# Recognition of an HTH arsR-type domain by a nanobody

The surface that this nanobody covers is built mainly from β-strands, with loops and short stretches of helix at its margins. It presents an acidic edge, a patch of small and branched hydrophobic side chains, and an arginine on one of the strands. It belongs to the target, an HTH arsR-type domain-containing protein from Streptomycetaceae.

Target sequence: MEQRGHEDQDLAVVLHALGDPVRLALVRRMAEDGESACSPDGVDVPRSTLSNHWRILREAGITQTRRIGKARVMALRRADLDARFPGLLAAVLAEGRR

Starting nanobody: EVQLLESGGGEVQPGGSLRLSCAASGFTHSKNIMHWYRQAPGKQREWVSTIFRRGTTFYASSVKGRFTISRDNAKNTLYLQMSSLRAEDTAVYYCAKDVFGETSPESEIYWGQGTLVTVKP

This is the structural model for those sequences.
């Protein structure tokens, strides 16, 4: 199974992945909390829909996943995104704070 | 500089209890993913428990229901409360800071020096 690195990040794919209210909420939560469980509080969508959102974020190279025991934890690939697309994630995270 | 100092290990009879402590300096425990690992003599280091930045906890199946991970933010200290101890719990226990999800790119775990727990007959 192939691991995803920053070279898998494509701007159009990243922008498409960020173009959804649920995925934006997941991204903002991870930026604030440092990580997210698979089913975070306050995200009220069916599990299959949430799983698909996680897949889209992962395949775009926006998130990374680590297994801890049987649990999975997700976090932003923030360093990679900032290096590949300077200022993009910061702009996304600034929205709604003003 | 990141430093982790475990304490609270010792000898205990089967069925007994111990509380391990991990004092941190150079960072804030509650703003990090923290783990307990253990290494029995002659074995590989194994994961025991994790606490997330938000406070969600996870346990290896071998310790679930017997061990509790917690922290005291005022003391910047991580704990592992161990109960119903068994001979197979004998190991050096390590506190660890995990960098997963940090903006710093150094993807590594910082280890303490360990504290020995011995469960005697």
């Amino acid at each position: 199974m192939e691991q995803r690195g920053h070279e898998d990040q494509d701007l159009a794919v990243v922008l498409h992945a960020l173009g959804d209210p649920v995925r934006l909420a997941l991204v903002r939560r991870m930026a604030e909390d440092g990580e997210s469980a698979c089913s975070p509080d306050g995200v009220d969508v069916p599990r299959s829909t949430l799983s698909n959102h996680w897949r889209i974020l992962r395949e775009a190279g926006i998130t990374q996943t680590r297994r801890i025991g049987k649990a999975r934890v997700m976090a932003l690939r923030r360093a990679d995104l900032d290096a590949r697309f300077p200022g993009l994630l910061a702009a996304v995270l600034a929205e709604g704070r003003r | 500089e990141v430093q982790l100092l475990e304490s609270g290990g010792g000898e205990v009879q089967p069925g007994g209890s111990l509380r391990l402590s991990c004092a941190a300096s150079g960072f804030t425990h509650s703003k990090n993913i923290m783990h307990w690992y253990r290494q029995a003599p002659g074995k590989q280091r194994e994961w025991v428990s994790t606490i997330f930045r938000r406070g969600t906890t996870f346990y290896a199946s071998s310790v679930k229901g017997r061990f509790t991970i917690s922290r005291d933010n005022a003391k910047n200290t991580l704990y592992l409360q161990m109960s119903s101890l068994r001979a197979e719990d004998t190991a050096v226990y390590y506190c660890a800071k995990d960098v997963f999800g940090e903006t710093s790119p150094e993807s590594e775990i910082y280890w303490g020096q360990g504290t020995l727990v011995t469960v005697k007959p």

Numbering is sequential along each chain and follows no antibody scheme. Structures and outcomes alike are computed, with no assay behind them.

At the outset, binder I33, F52, R53 and R54 meet the acidic edge, target D33 to E35. Binder H35, W47 and T50 gather around target I68, and binder F58 rests on target A71. From CDR3, D98 pairs with target R66 while F100 lies across the strands. Each trial alters the incumbent, the best design so far, and is judged against it.

Trial 1. Carrying S30F, the binder is predicted to bind less well than the incumbent. S30 lies in CDR1 and has no lasting contact with the target, and the variant cannot be placed on the target reliably. A small polar side chain gives way to a bulky ring, but the contacts do not explain the loss.

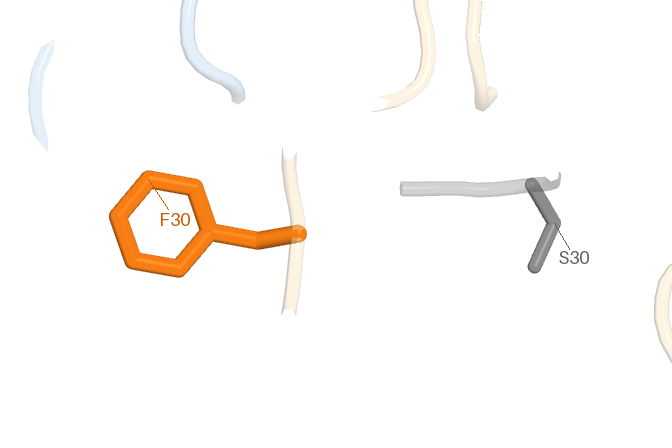
S30F overlaid on the incumbent's pose, with the old side chain gray and the new one orange; target residues, blue in close-ups, are too distant to appear here. Only one of the repeated predictions is pictured each time, with dashes for its possible hydrogen bonds; the discussion ignores those that don't recur across predictions.

Trial 2. For I33F with D98V, the model expects binding to fall steeply. In the incumbent, I33 of CDR1 leans against target E35, and D98 forms a salt bridge with target R66. The variant has no dependable binding geometry. Phenylalanine may crowd its site and valine cannot form an ion pair, but this trial does not separate the two effects.

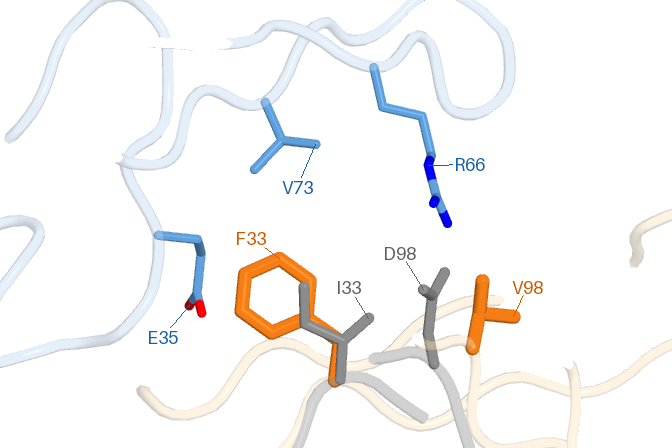
I33F and D98V overlaid on the incumbent's pose, with target E35, R66 and V73.

Trial 3. According to the prediction, the D98T variant binds far worse than the incumbent, and its position on the target becomes uncertain. Threonine is close to aspartate in size and can form hydrogen bonds, but it offers no charge to target R66. Polarity alone appears to be a poor replacement for the salt bridge.

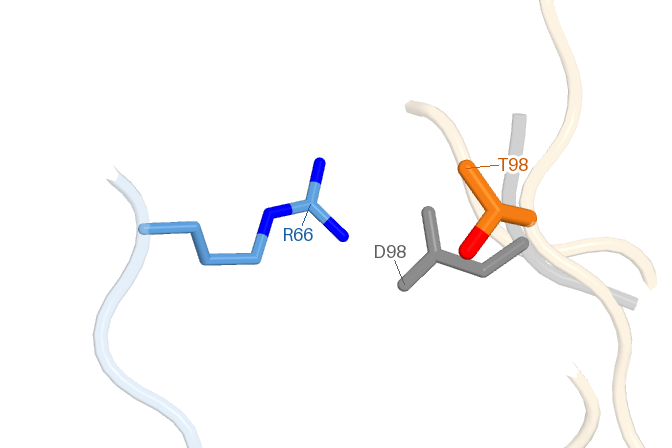
D98T overlaid on the incumbent's pose, with target R66.

Trial 4. With F52H, the binder is severely impaired in predicted binding. F52 of CDR2 lies against target E35 and V73, whereas the histidine variant finds no convincing placement. Histidine keeps a flat ring but adds polar nitrogens, which probably suit neither the valine nor the hydrocarbon stem of the glutamate.

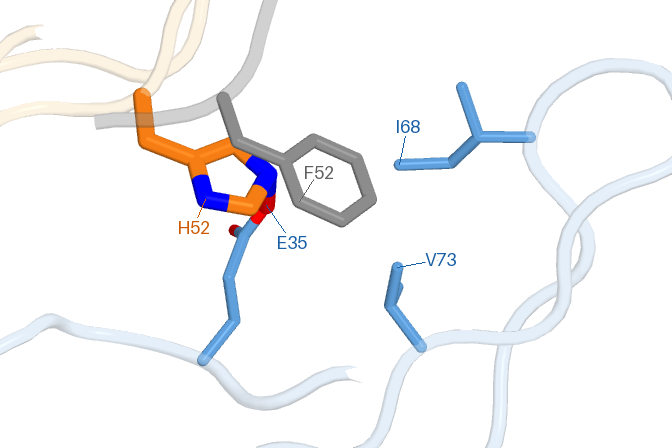
F52H beside target E35, I68 and V73.

Trial 5. For F52L, the model expects binding to rise. Leucine touches target E35 and V73 just as phenylalanine does, so the site evidently has no need of an aromatic ring. A smaller, more flexible hydrocarbon may settle more easily between the same partners. F52L is carried forward.

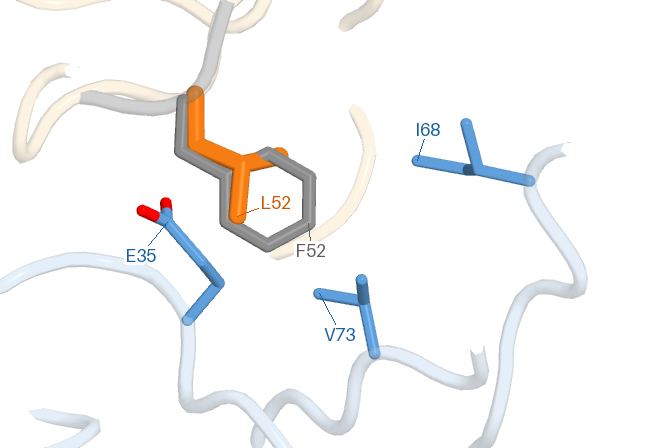
F52L beside target E35, I68 and V73.

Trial 6. The prediction has the I33N variant binding far worse than the new incumbent. Isoleucine lies against target E35, and with asparagine in its place no reliable complex emerges. The substitution exchanges a branched hydrocarbon for a polar amide, which suggests that this position supplies close nonpolar packing even though its partner is charged.

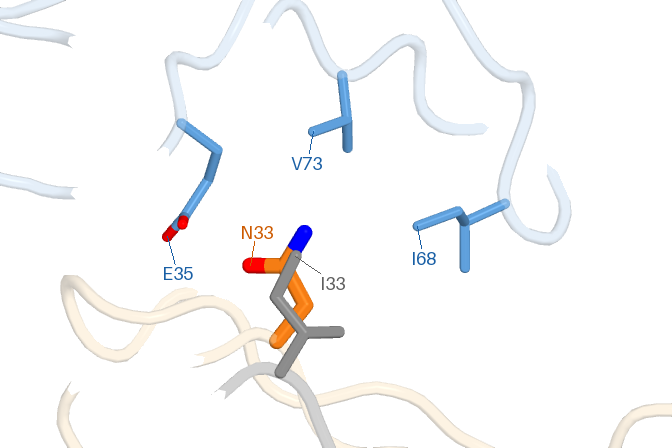
I33N with target E35, I68 and V73.

Trial 7. Carrying R53W, the binder is weaker than the incumbent in computed binding. R53 of CDR2 lies along target E35, forms a salt bridge with it, and donates a hydrogen bond to the backbone of target G34. Tryptophan gives these up and leans on target D33, although the backbone hydrogen bond to E35 survives. Binder L52 also gains contact with target A37, but the new packing apparently does not repay what arginine provides.

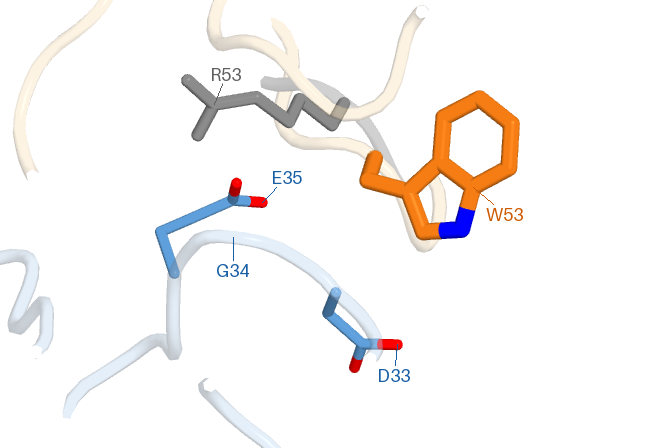
R53W with target D33, G34 and E35.

Trial 8. For E102N, binding is expected to strengthen. Neither glutamate nor asparagine at this CDR3 position makes a persistent contact with the target, so no direct interaction accounts for the gain. Removing a negative charge might ease the approach to a partly acidic surface, or it might alter the loop's preferred shape. E102N joins F52L in the incumbent.

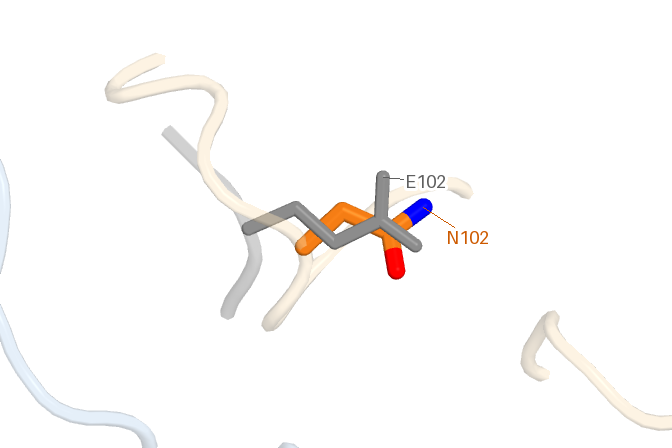
E102N, with no target residue near enough to be drawn.

Trial 9. According to the prediction, the L52Q variant binds much more weakly than the incumbent. Glutamine still reaches target E35 but loses leucine's contact with target V73. Taken with the histidine result, this suggests that position 52 needs a nonpolar side chain to cover the valine, and that similar length is not enough.

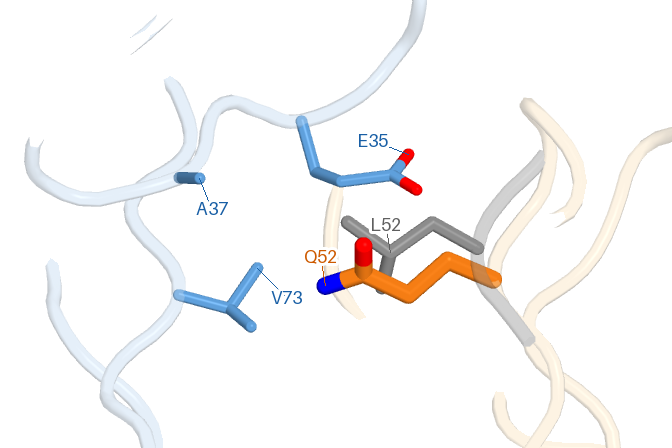
L52Q with target E35, A37 and V73.

Trial 10. Carrying H29I and T103G, the binder improves on the incumbent in predicted binding. Position 29 of CDR1 has no regular partner on the target before or after. T103 of CDR3 has none either, but G103 forms a main-chain hydrogen bond with the backbone of target A79. Glycine's conformational freedom plausibly lets the loop draw closer, although neither substitution is tested alone and the credit cannot be assigned. Both are carried forward.

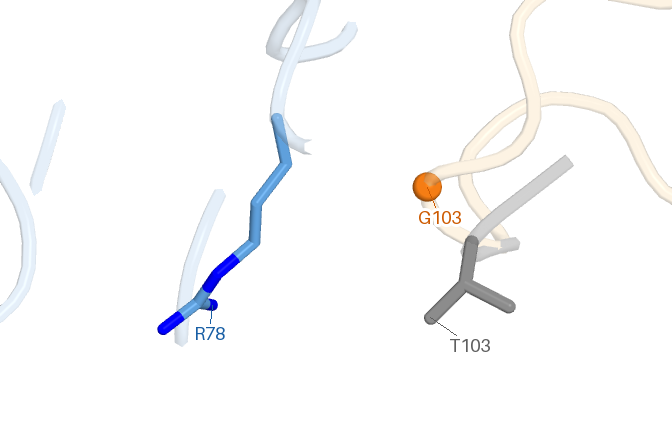
T103G with target R78.

Trial 11. For R53P, the model expects binding to fall sharply. Proline still touches target E35, but the salt bridge, the backbone hydrogen bond and the contact with target G34 disappear. This fits a residue that lacks both a charge and an amide hydrogen and that constrains its loop. Elsewhere, binder R54 comes against target R29, and binder F58 loses the contact it has with target V73 in the incumbent.

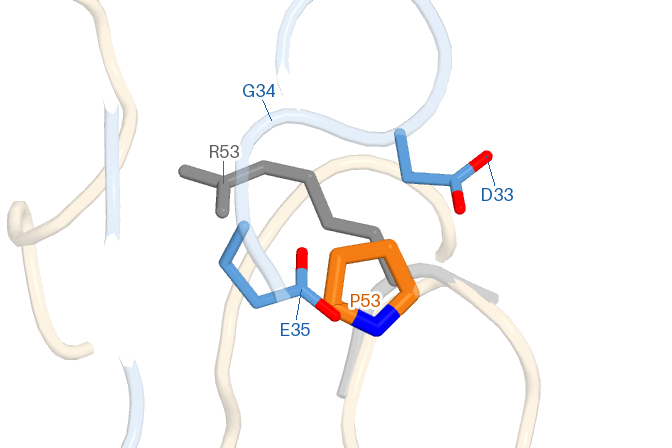
R53P with target D33, G34 and E35.

Trial 12. The R53Y variant is predicted to bind far worse than the incumbent. Like tryptophan, tyrosine retains the backbone hydrogen bond to target E35 but lies against target D33 and forfeits the salt bridge. Binder F58 parts from target V73, while binder S107 gains packing against target R66. An aromatic ring again seems a poor match for the acidic edge.

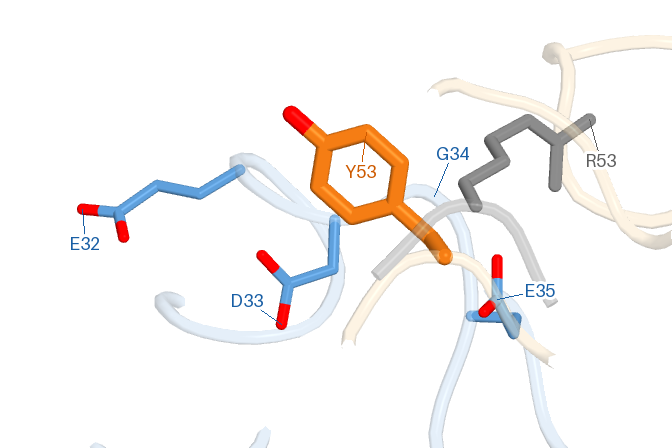
R53Y with target E32, D33, G34 and E35.

Trial 13. With S107D, the binder is essentially unchanged in modelled binding. In the incumbent, S107 of CDR3 forms a hydrogen bond with target R66, and aspartate turns this into a salt bridge. Because that arginine already pairs with binder D98, another carboxylate may earn little more than it costs to strip of water. The incumbent keeps its serine.

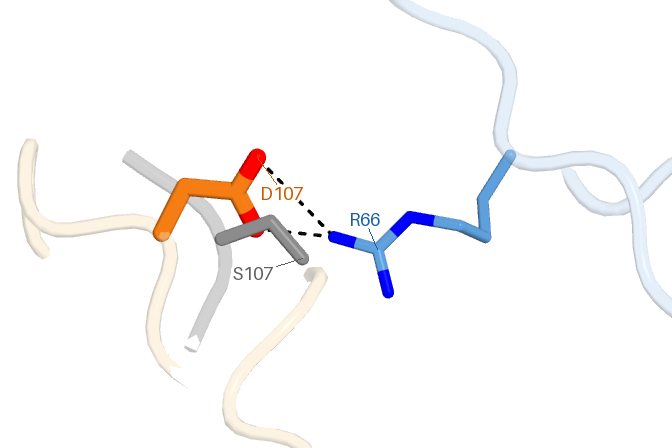
S107D with target R66.

Trial 14. For S104D, the model expects binding to hold at about the same level. S104 of CDR3 only grazes target Q64, and aspartate makes no sustained contact. The position seems peripheral enough to accept a charge without clear benefit or penalty. The substitution is not retained.

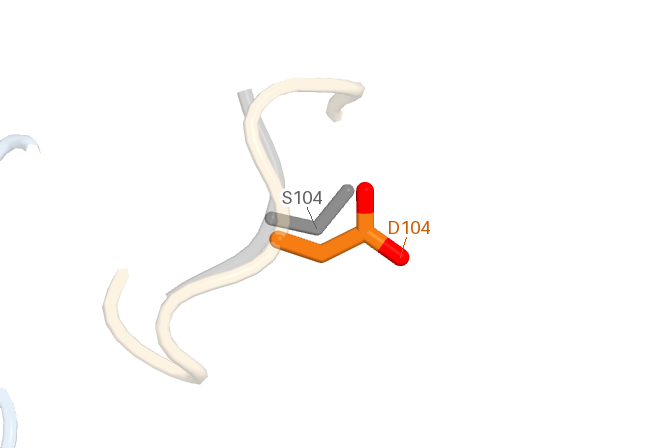
S104D, with no target residue near enough to be drawn.

Trial 15. According to the prediction, the variant with F100M and G103Q binds worse than the incumbent. Binder F100 spans target Q64 to R66 and V73 to A75, and the narrower methionine no longer reaches T65 or V73. Glutamine at binder position 103 touches target R78, but the main-chain bond to target A79 is gone. Either loss could be responsible. A new hydrogen bond from binder R53 to the backbone of target G34, and contact between binder F58 and target I68, apparently do not compensate.

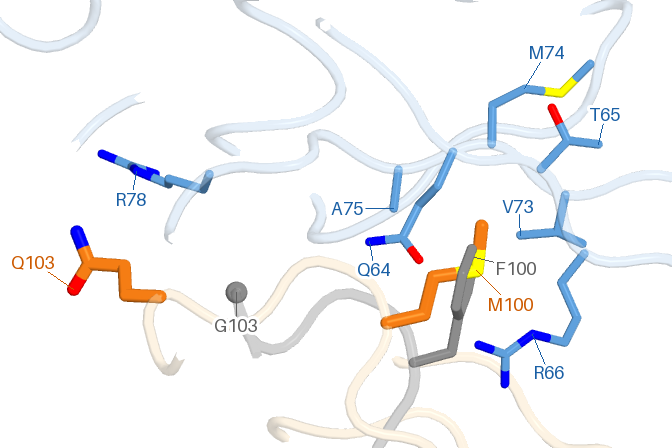
F100M and G103Q with target Q64 to R66, V73 to A75, and R78.

Trial 16. Carrying I29V and R53K, the binder is impaired in predicted binding. Position 29 remains without a steady partner. Lysine preserves the salt bridge, packing and backbone hydrogen bond with target E35, but loses the contact with target G34. Arginine's broad guanidinium group may therefore contribute shape as well as charge, though an indirect effect of I29V cannot be excluded.

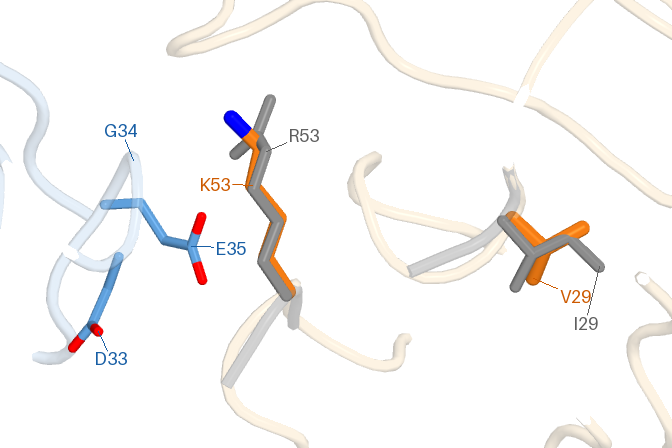
R53K and I29V with target D33, G34 and E35.

Trial 17. For D98E, the model expects binding to fall. Glutamate maintains the salt bridge to target R66 and adds packing against it, so the contacts alone do not explain the decline. Its extra methylene may force a less comfortable geometry on the pair. The penalty is milder than that of threonine on an earlier incumbent, which suggests that charge matters most here and length refines the fit.

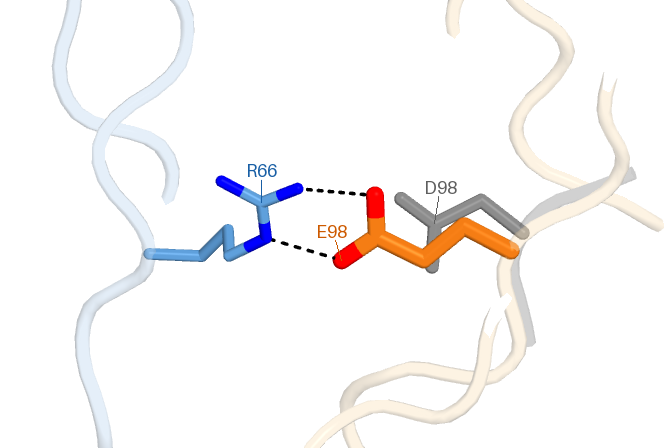
D98E with target R66.

Trial 18. The variant with D98W and S107D is predicted to bind far worse than the incumbent. Both original side chains engage target R66, D98 by a salt bridge and S107 by a hydrogen bond, and the variant yields no trustworthy complex. Since S107D alone is roughly neutral, the bulky, uncharged tryptophan is the likely cause. An acid at position 107 does not rescue it.

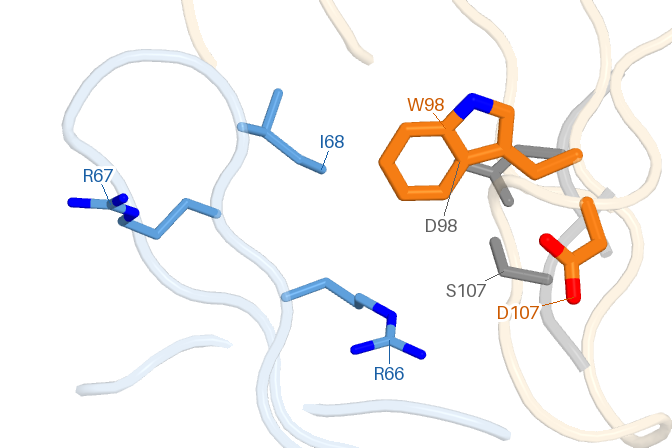
D98W and S107D with target R66, R67 and I68.

The best design overall is the incumbent established in trial 10, which carries H29I, F52L, E102N and T103G. It is predicted to bind far better than the starting nanobody, and its interface is modelled with moderate confidence.

Final nanobody: EVQLLESGGGEVQPGGSLRLSCAASGFTISKNIMHWYRQAPGKQREWVSTILRRGTTFYASSVKGRFTISRDNAKNTLYLQMSSLRAEDTAVYYCAKDVFGNGSPESEIYWGQGTLVTVKP

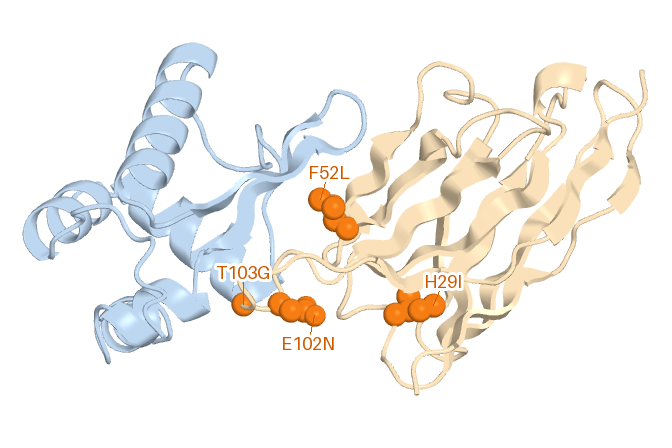
The final complex, with the target pale blue, the binder pale orange, and side chains that differ from the start as orange spheres.

The predictions favor a binder that places complementary charges around a nonpolar centre. Binder position 98 is best served by aspartate, paired with target R66, and position 53 by arginine, paired with target E35. The packing favors isoleucine at binder position 33, against target E35, and leucine at 52, against target E35 and V73. Binder F100 covers the strands broadly, although it is never varied alone. The salt bridge from binder R54 to target D33, the contacts of binder H35, W47 and T50 with target I68, and those of binder F58 with target A71 and V73 complete the interface but remain untested.

In CDR3, the predictions prefer asparagine to glutamate at 102, and they favor glycine at 103 when it comes together with isoleucine at 29 in CDR1. Added acids at binder positions 104 and 107 bring no clear gain. The changes to avoid, on this computed evidence, are polar side chains at 33 or 52, aromatic rings or proline at 53, uncharged or longer side chains at 98, and phenylalanine at 30.